# Fitting a nanobody to a PilZ domain

A site built mainly from beta strands poses a chemical problem: greasy, aromatic and charged side chains lie close together, and a binder must cover the nonpolar ones without stranding polar groups away from water. Here that site belongs to a PilZ domain-containing protein from Nitrospirota, and the binder is a nanobody. All structures are computed, and each effect on binding is a prediction from the modelled interface, not a measurement.

Target sequence: MEKRKSRRIPVRLEAFILTGEKTYMGSIENVSEDGFEYLVESPIMVPEDFHYEKTVEIYFQIPSGEAVHMYCTVKWLSKRSSVDEPLTIGVKIAVPSPKFSGLIQTLDIVSVN

Starting nanobody: QVQLQESGGGLVQPGGSLRLSCAASGDIRRFSMMGWYRQSPGKQRELVATIFSNGTTYHVYSVKGRFTISRENAKNAWYLQMNSLKPEDTGVYYCHASISPDYDSWGQGTQVTVSS

Co-folded model of the target and the binder:
């Protein structure tokens, strides 16, 4: 059983996932210090492009205008009733970039009232 | 450090065309992605188009069908062909490259003004 090390903060950030062979468009739906959930919005032609422990890259722009690019490992995939349902994946960030950590700190300040 | 330099901006009438160029100081075959962003007055910088190392391209909805990103590996350059320009396309256009995770570079920007 995997436990989260830190609180998940809801967000909605458009992002690309690079699998080496393909590029997917979607959105980051929540973040923590070392992970996030990603909703795949582009058509998924090959669901096997996302499997447990696959190393992928995430690329997105944070609200400050800076670009974030990190290696991630797929930790889980949502179960789907049909191929028409969007795929959600959970990932662990290999080494969180300072830009990403700064985003988390900024979001923590705003969300903690 | 990889350096990027934009060129090709200017003033054009609505419906006109411009081609932006981005020259890189490094071998772009090794870049994970190369792209174009724009910033309109009073707004944050936004993605316009991206080309990935595998050749896949992406264009945001507002420019799809009008703008085309491309690259020339031999010249270490990528381009944005902008057709059917509208006043809302006015802004400073920046090229950007993400060479690898945690390693990216921005150009200094080139002004595009679409006005009659």
């Amino acid at each position: 059983m995997e436990k989260r090390k830190s609180r998940r903060i809801p967000v909605r950030l458009e992002a690309f996932i690079l699998t080496g062979e393909k590029t997917y468009m979607g959105s980051i739906e929540n973040v923590s210090e070392d992970g996030f959930e990603y909703l795949v919005e582009s058509p998924i032609m090959v669901p096997e492009d996302f499997h447990y422990e696959k190393t992928v890259e995430i690329y997105f722009q944070i609200p400050s205008g800076e670009a974030v690019h990190m290696y991630c490992t797929v930790k889980w995939l949502s179960k789907r009733s049909s191929v028409d349902e969007p795929l959600t994946i959970g990932v662990k960030i290999a080494v969180p970039s300072p830009k990403f950590s700064g985003l988390i700190q900024t979001l923590d300040i705003v969300s903690v009232n | 450090q990889v350096q990027l330099q934009e060129s090709g901006g200017g003033l054009v009438q609505p419906g006109g065309s411009l081609r932006l160029s981005c020259a890189a100081s490094g071998d772009i075959r090794r870049f994970s992605m190369m792209g174009w962003y724009r910033q309109s007055p009073g707004k944050q910088r936004e993605l316009v188009a991206t080309i990935f190392s595998n050749g896949t391209t992406y264009h945001v909805y507002s420019v799809k069908g009008r703008f085309t990103i491309s690259r020339e590996n031999a010249k270490n350059a990528w381009y944005l062909q902008m057709n059917s320009l509208k006043p809302e396309d006015t802004g400073v256009y920046y090229c950007h490259a993400s060479i690898s995770p945690d390693y990216d570079s921005w150009g200094q920007g080139t002004q595009v003004t679409v006005s009659s």

Numbering runs sequentially along each chain, not by an antibody scheme. Each mutant is made from and compared with the reference, the best design so far.

## 1. Mutant S32->N

S32->N, in CDR1, is predicted to bind worse than the starting design. The serine only grazes target E57 and H69, and with asparagine the complex has no reliable pose. Such faint contacts do not explain the loss.

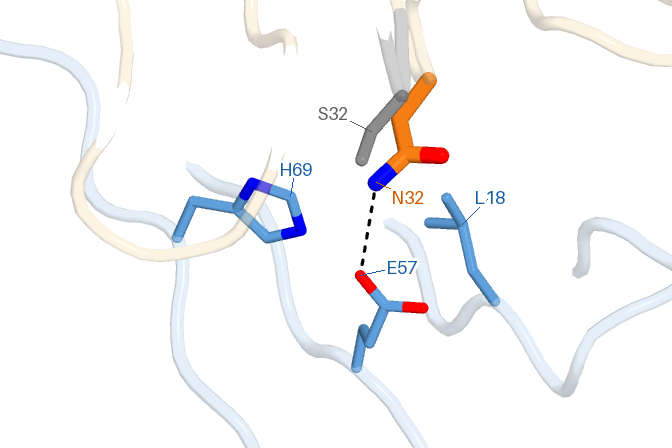
S32->N near target L18, E57 and H69, with the old side chain gray, the new one orange and target residues blue. The close-ups each come from a single predicted structure, whose polar contacts are dashed; some don't hold up in repeat predictions, and the text doesn't count them.

## 2. Mutant N54->D/P101->L

With N54->D/P101->L, predicted affinity rises, and this becomes the reference. In CDR2, N54 hydrogen-bonds to the backbone of target E21; D54 instead bonds to the backbone of target T23 and packs against that residue. In CDR3, leucine keeps proline's contacts with target H69, M70 and Y71.

The pose also shifts. Binder M33, E46 and L47 gain packing on target H69, G65 and Y59 respectively, while binder R45, Y58 and H96 lose contacts with target Q61, M25 and Y59. Neither change can take sole credit.

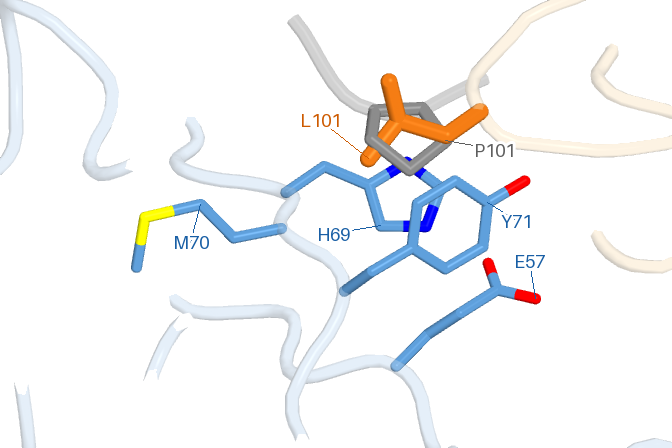
P101->L beside target E57, H69, M70 and Y71.

## 3. Mutant F52->I/Y58->L

F52->I/Y58->L scores far below the reference. In CDR2, F52 lies against target F16, L18, T23 and Y59, and Y58 against target E14 and F16. Replacing both rings with smaller side chains leaves no dependable pose, plausibly because too much packing is lost.

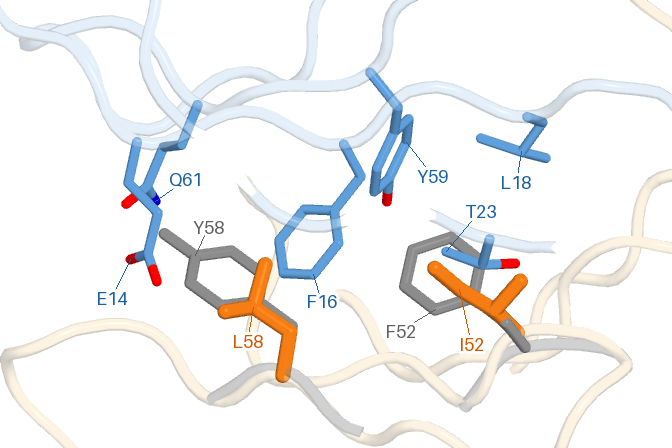
F52->I/Y58->L laid onto the reference pose, near target E14, F16, L18, T23 and Y59.

## 4. Mutant Y58->F/L101->I

The modelled interaction gets stronger with Y58->F/L101->I, and both changes are carried forward. F58 lacks tyrosine's hydroxyl but still packs on target E14 and F16. I101 keeps target H69, M70 and Y71 and adds E57. Isoleucine branches closer to the backbone and may fit better, though the pair does not isolate that effect.

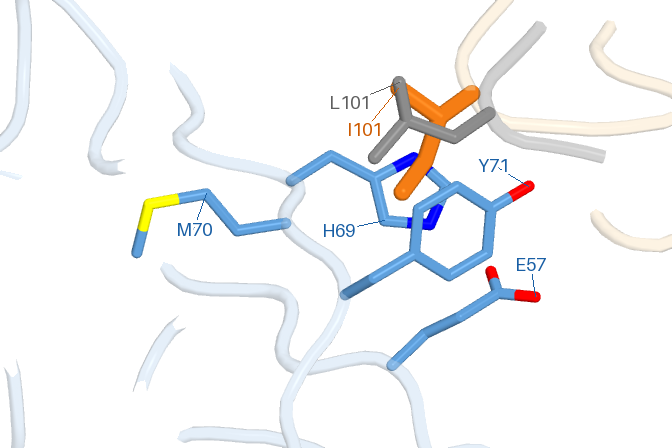
L101->I beside target E57, H69, M70 and Y71.

## 5. Mutant D54->L/S100->W

D54->L/S100->W is predicted to bind far worse, and its placement is uncertain. Leucine cannot make the hydrogen bonds that D54 forms with the backbone and side chain of target T23. In CDR3, bulky tryptophan replaces a serine that just brushes target Y71. Lost bonding or crowding could be responsible.

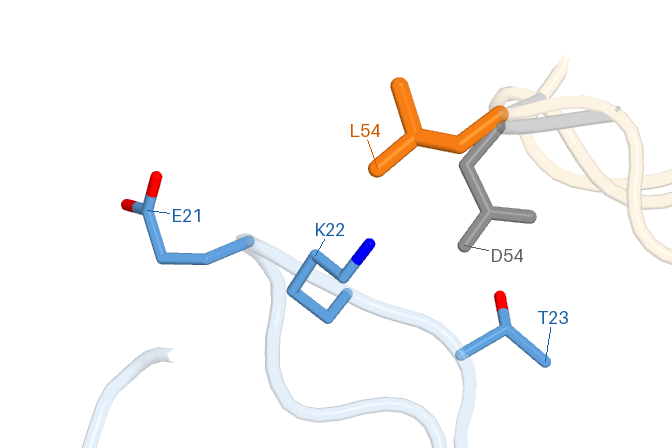
D54->L laid onto the reference pose, near target E21, K22 and T23.

## 6. Mutant F52->V

Predicted affinity falls sharply with F52->V. The ring's packing on target F16, L18, T23 and Y59 gives way to no trustworthy pose. Valine is also hydrophobic, so this lone change suggests that the patch needs phenylalanine's size or flat shape.

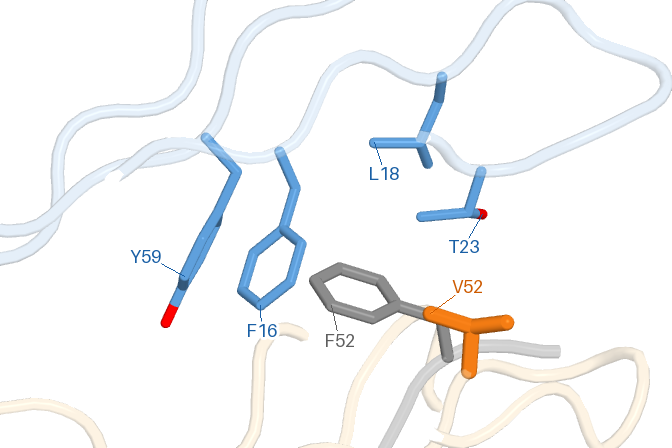
F52->V among target F16, L18, T23 and Y59.

## 7. Mutant F52->L/F58->K

F52->L/F58->K scores far below the reference, with no convincing pose. Leucine puts a smaller, nonplanar group on the patch around target L18 and Y59. Lysine brings charge where F58 covers target F16, and nearby target E14 does not rescue the pair. The result fits a need for the ring at 52, although lysine may contribute.

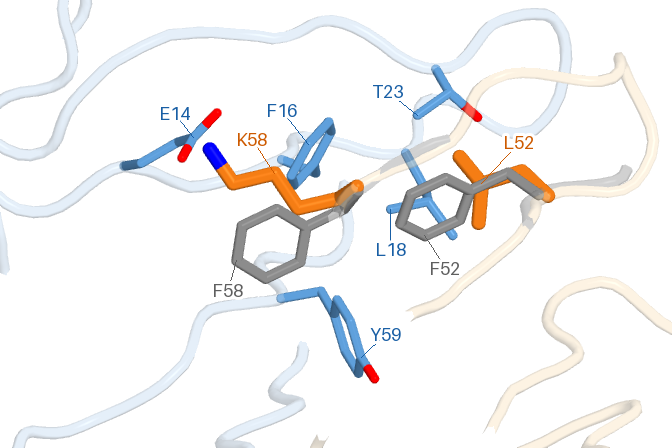
F52->L/F58->K laid onto the reference pose, near target E14, F16, L18, T23 and Y59.

## 8. Mutant S32->R

S32->R is predicted to bind better and becomes the reference. Serine has no steady target contact, whereas arginine forms a salt bridge with target E57 and a hydrogen bond to the backbone of target G20. Its reach and positive charge apparently outweigh the loss of framework Y37's contacts with target Y59 and A67.

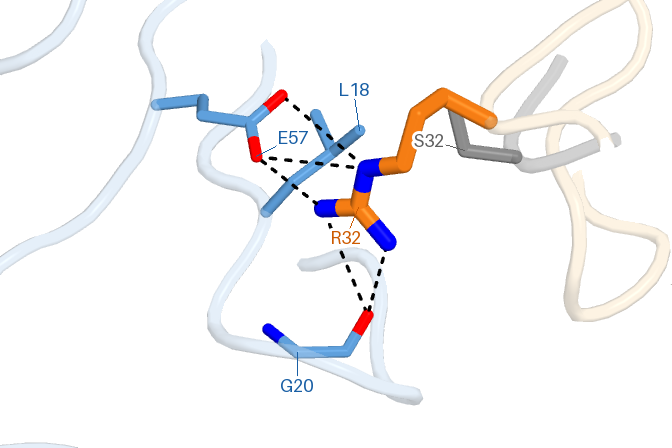
S32->R near target L18, G20 and E57.

## 9. Mutant S53->A/D54->G

The modelled interaction gets much weaker with S53->A/D54->G, and the pose becomes unreliable. Binder S53 hardly meets target E21, but D54 packs on target K22 and T23 and hydrogen-bonds to T23. Glycine removes that side chain and may loosen CDR2, making it the likelier, though unproven, cause.

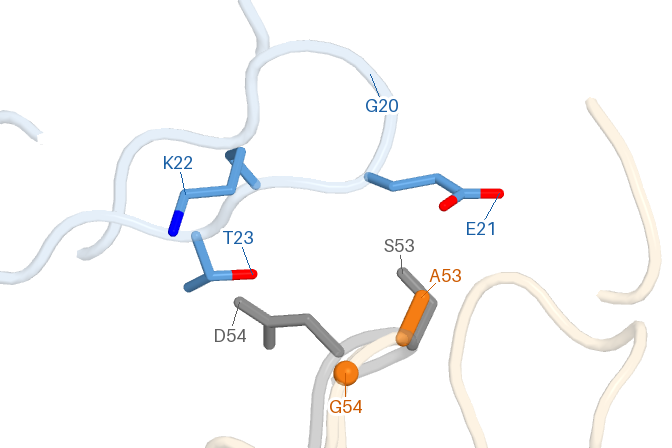
S53->A/D54->G beside target G20, E21, K22 and T23.

## 10. Mutant T56->E

With T56->E, predicted affinity drops steeply. This CDR2 threonine packs on target F16, T23 and M25, while glutamate keeps only T23. Binder R32 also loses its bond to target G20, and binder I101 leaves target E57 and H69. A carboxylate probably suits this largely nonpolar patch poorly.

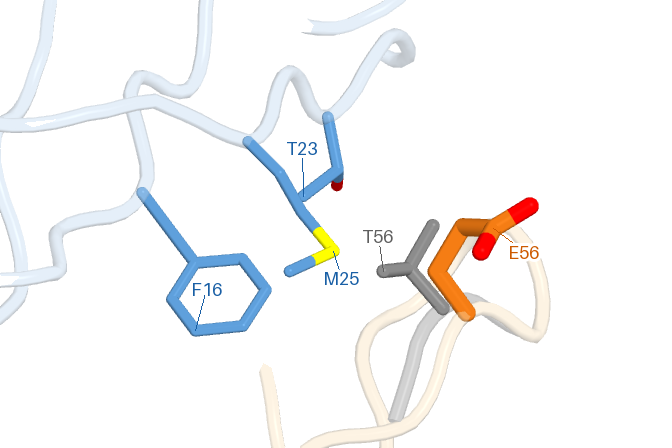
T56->E near target F16, T23 and M25.

## 11. Mutant M33->L

M33->L scores above the reference and replaces it. Both CDR1 side chains pack on target Y59 and H69, so the contacts do not explain the gain. Leucine is less flexible and may pay less for being held against those rings.

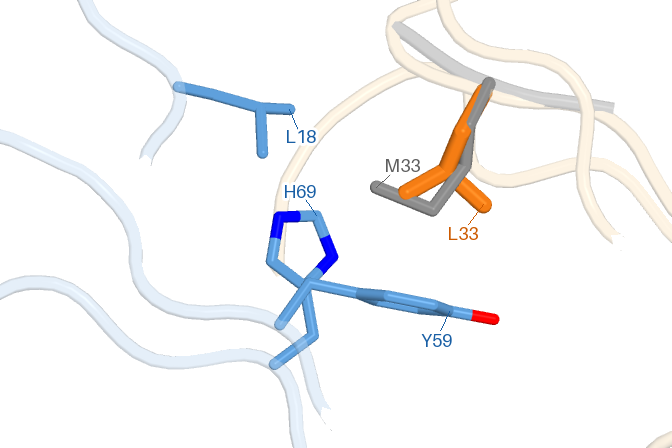
M33->L near target L18, Y59 and H69.

## 12. Mutant R32->Y

R32->Y is predicted to bind much worse and finds no credible pose. Arginine packs on target L18, bonds to the G20 backbone and pairs with E57. Tyrosine is large but neutral and cannot form the salt bridge, suggesting that bulk is no substitute.

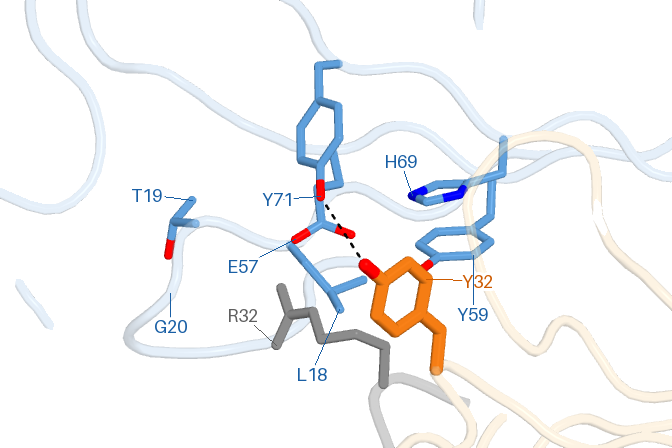
R32->Y near target L18, G20, E57 and H69.

## 13. Mutant T56->L/F58->M

T56->L/F58->M scores about level with the reference and is not kept. L56 preserves threonine's packing on target F16 and T23, while M58 holds target F16 but loses E14. Uncharged replacements that still cover F16 appear acceptable.

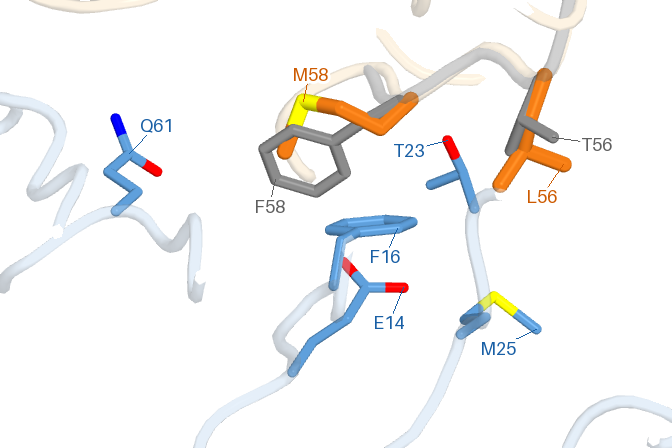
T56->L/F58->M near target E14, F16, T23 and M25.

## 14. Mutant F58->L

Predicted affinity is essentially unchanged by F58->L, so the reference stays. Leucine keeps target F16 and trades E14 for Y59, while binder R32 adds packing on target E57. Position 58 seems not to need a ring, which points to F52->I as the main problem in mutant 3.

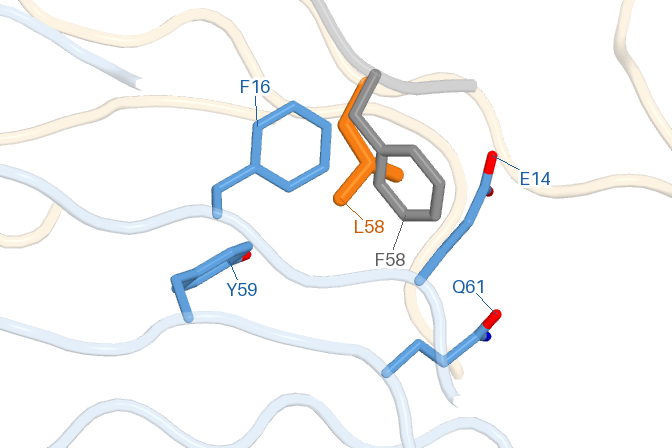
F58->L near target E14, F16, Y59 and Q61.

## 15. Mutant R32->N/L33->Y

With R32->N/L33->Y, the modelled interaction weakens greatly. N32 hydrogen-bonds to target E57 but lacks arginine's salt bridge and its contacts with target L18 and G20. Y33 keeps leucine's packing on target Y59 and H69 and adds a hydrogen bond to H69. Elsewhere, binder D54 leaves target K22 and binder I101 leaves target E57. The new bonds apparently cannot compensate, though the changes are not separable.

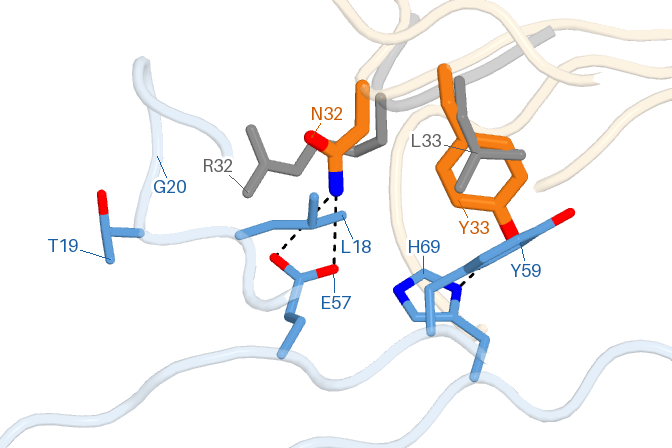
R32->N/L33->Y near target L18, G20, E57, Y59 and H69.

## 16. Mutant I101->S

I101->S is predicted to bind worse. Isoleucine spans target E57, H69, M70 and Y71, whereas small, polar serine reaches only Y71. This position seems to reward nonpolar bulk.

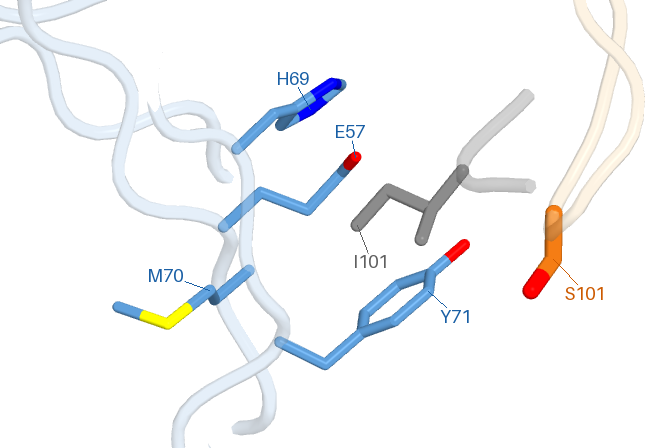
I101->S beside target E57, H69, M70 and Y71.

## 17. Mutant R32->A/D54->N

R32->A/D54->N scores far below the reference, without a settled pose. Alanine cannot reproduce arginine's contacts with target L18, G20 and E57. Asparagine resembles aspartate in shape but removes the negative charge beside target K22 and may bond differently to T23. Either change could matter.

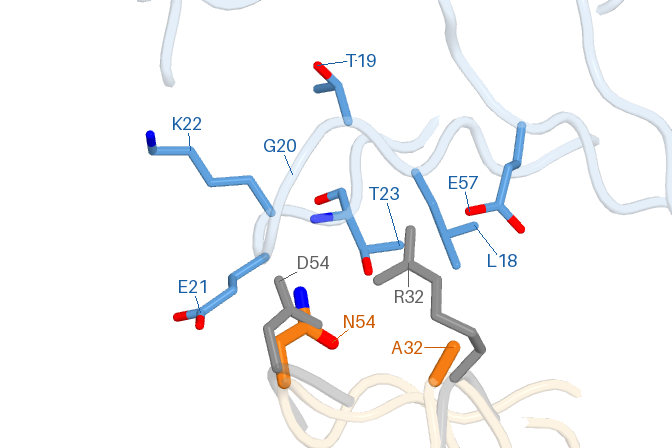
R32->A/D54->N near target L18, G20, K22, T23 and E57.

## 18. Mutant F58->Y

F58->Y leaves predicted affinity about the same and is not adopted. Both rings pack on target E14 and F16. The hydroxyl seems unimportant, suggesting that L101->I drove the gain in mutant 4, although the background has since changed.

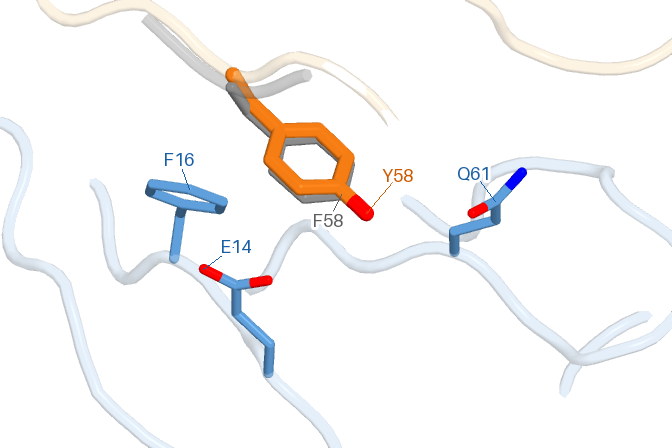
F58->Y near target E14, F16 and Q61.

## What this target asks of a binder

The best design is mutant 11, which carries S32->R/M33->L/N54->D/Y58->F/P101->I. It has a confidently modelled interface and is predicted to bind far better than the start.

Final nanobody: QVQLQESGGGLVQPGGSLRLSCAASGDIRRFRLMGWYRQSPGKQRELVATIFSDGTTFHVYSVKGRFTISRENAKNAWYLQMNSLKPEDTGVYYCHASISIDYDSWGQGTQVTVSS

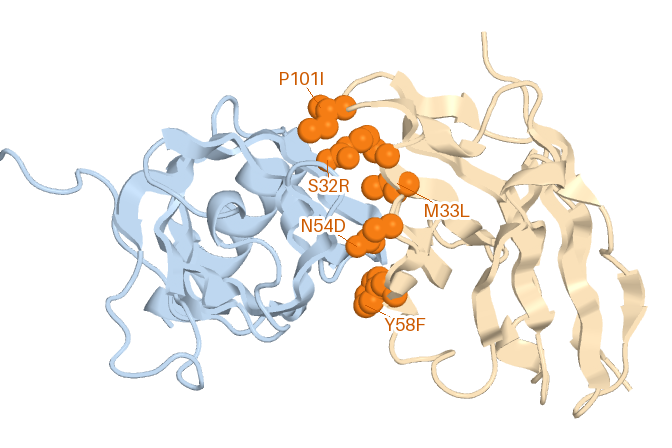
The whole final complex, with the target pale blue, the binder pale orange and side chains that differ from the start as orange spheres.

The predictions favor a nonpolar center: binder F52 across target F16, L18, T23 and Y59, binder L33 on target Y59 and H69, and binder I101 along target E57 and H69 to Y71. Binder positions 56 and 58 are more forgiving, accepting the uncharged side chains tried that still cover target F16.

Around that center, they favor a long, positive side chain, binder R32, reaching target E57 and the G20 backbone. Binder D54 bonding to target T23 also belongs to the preferred design, though it is never changed alone. Binder Q44, E46, L47, T50 and V60 add contacts across target Y59, Q61, S64 and G65, but their importance is untested.

The predictions argue against smaller aliphatic residues at binder position 52, neutral replacements for arginine at 32, glutamate at 56 and a small polar residue at 101.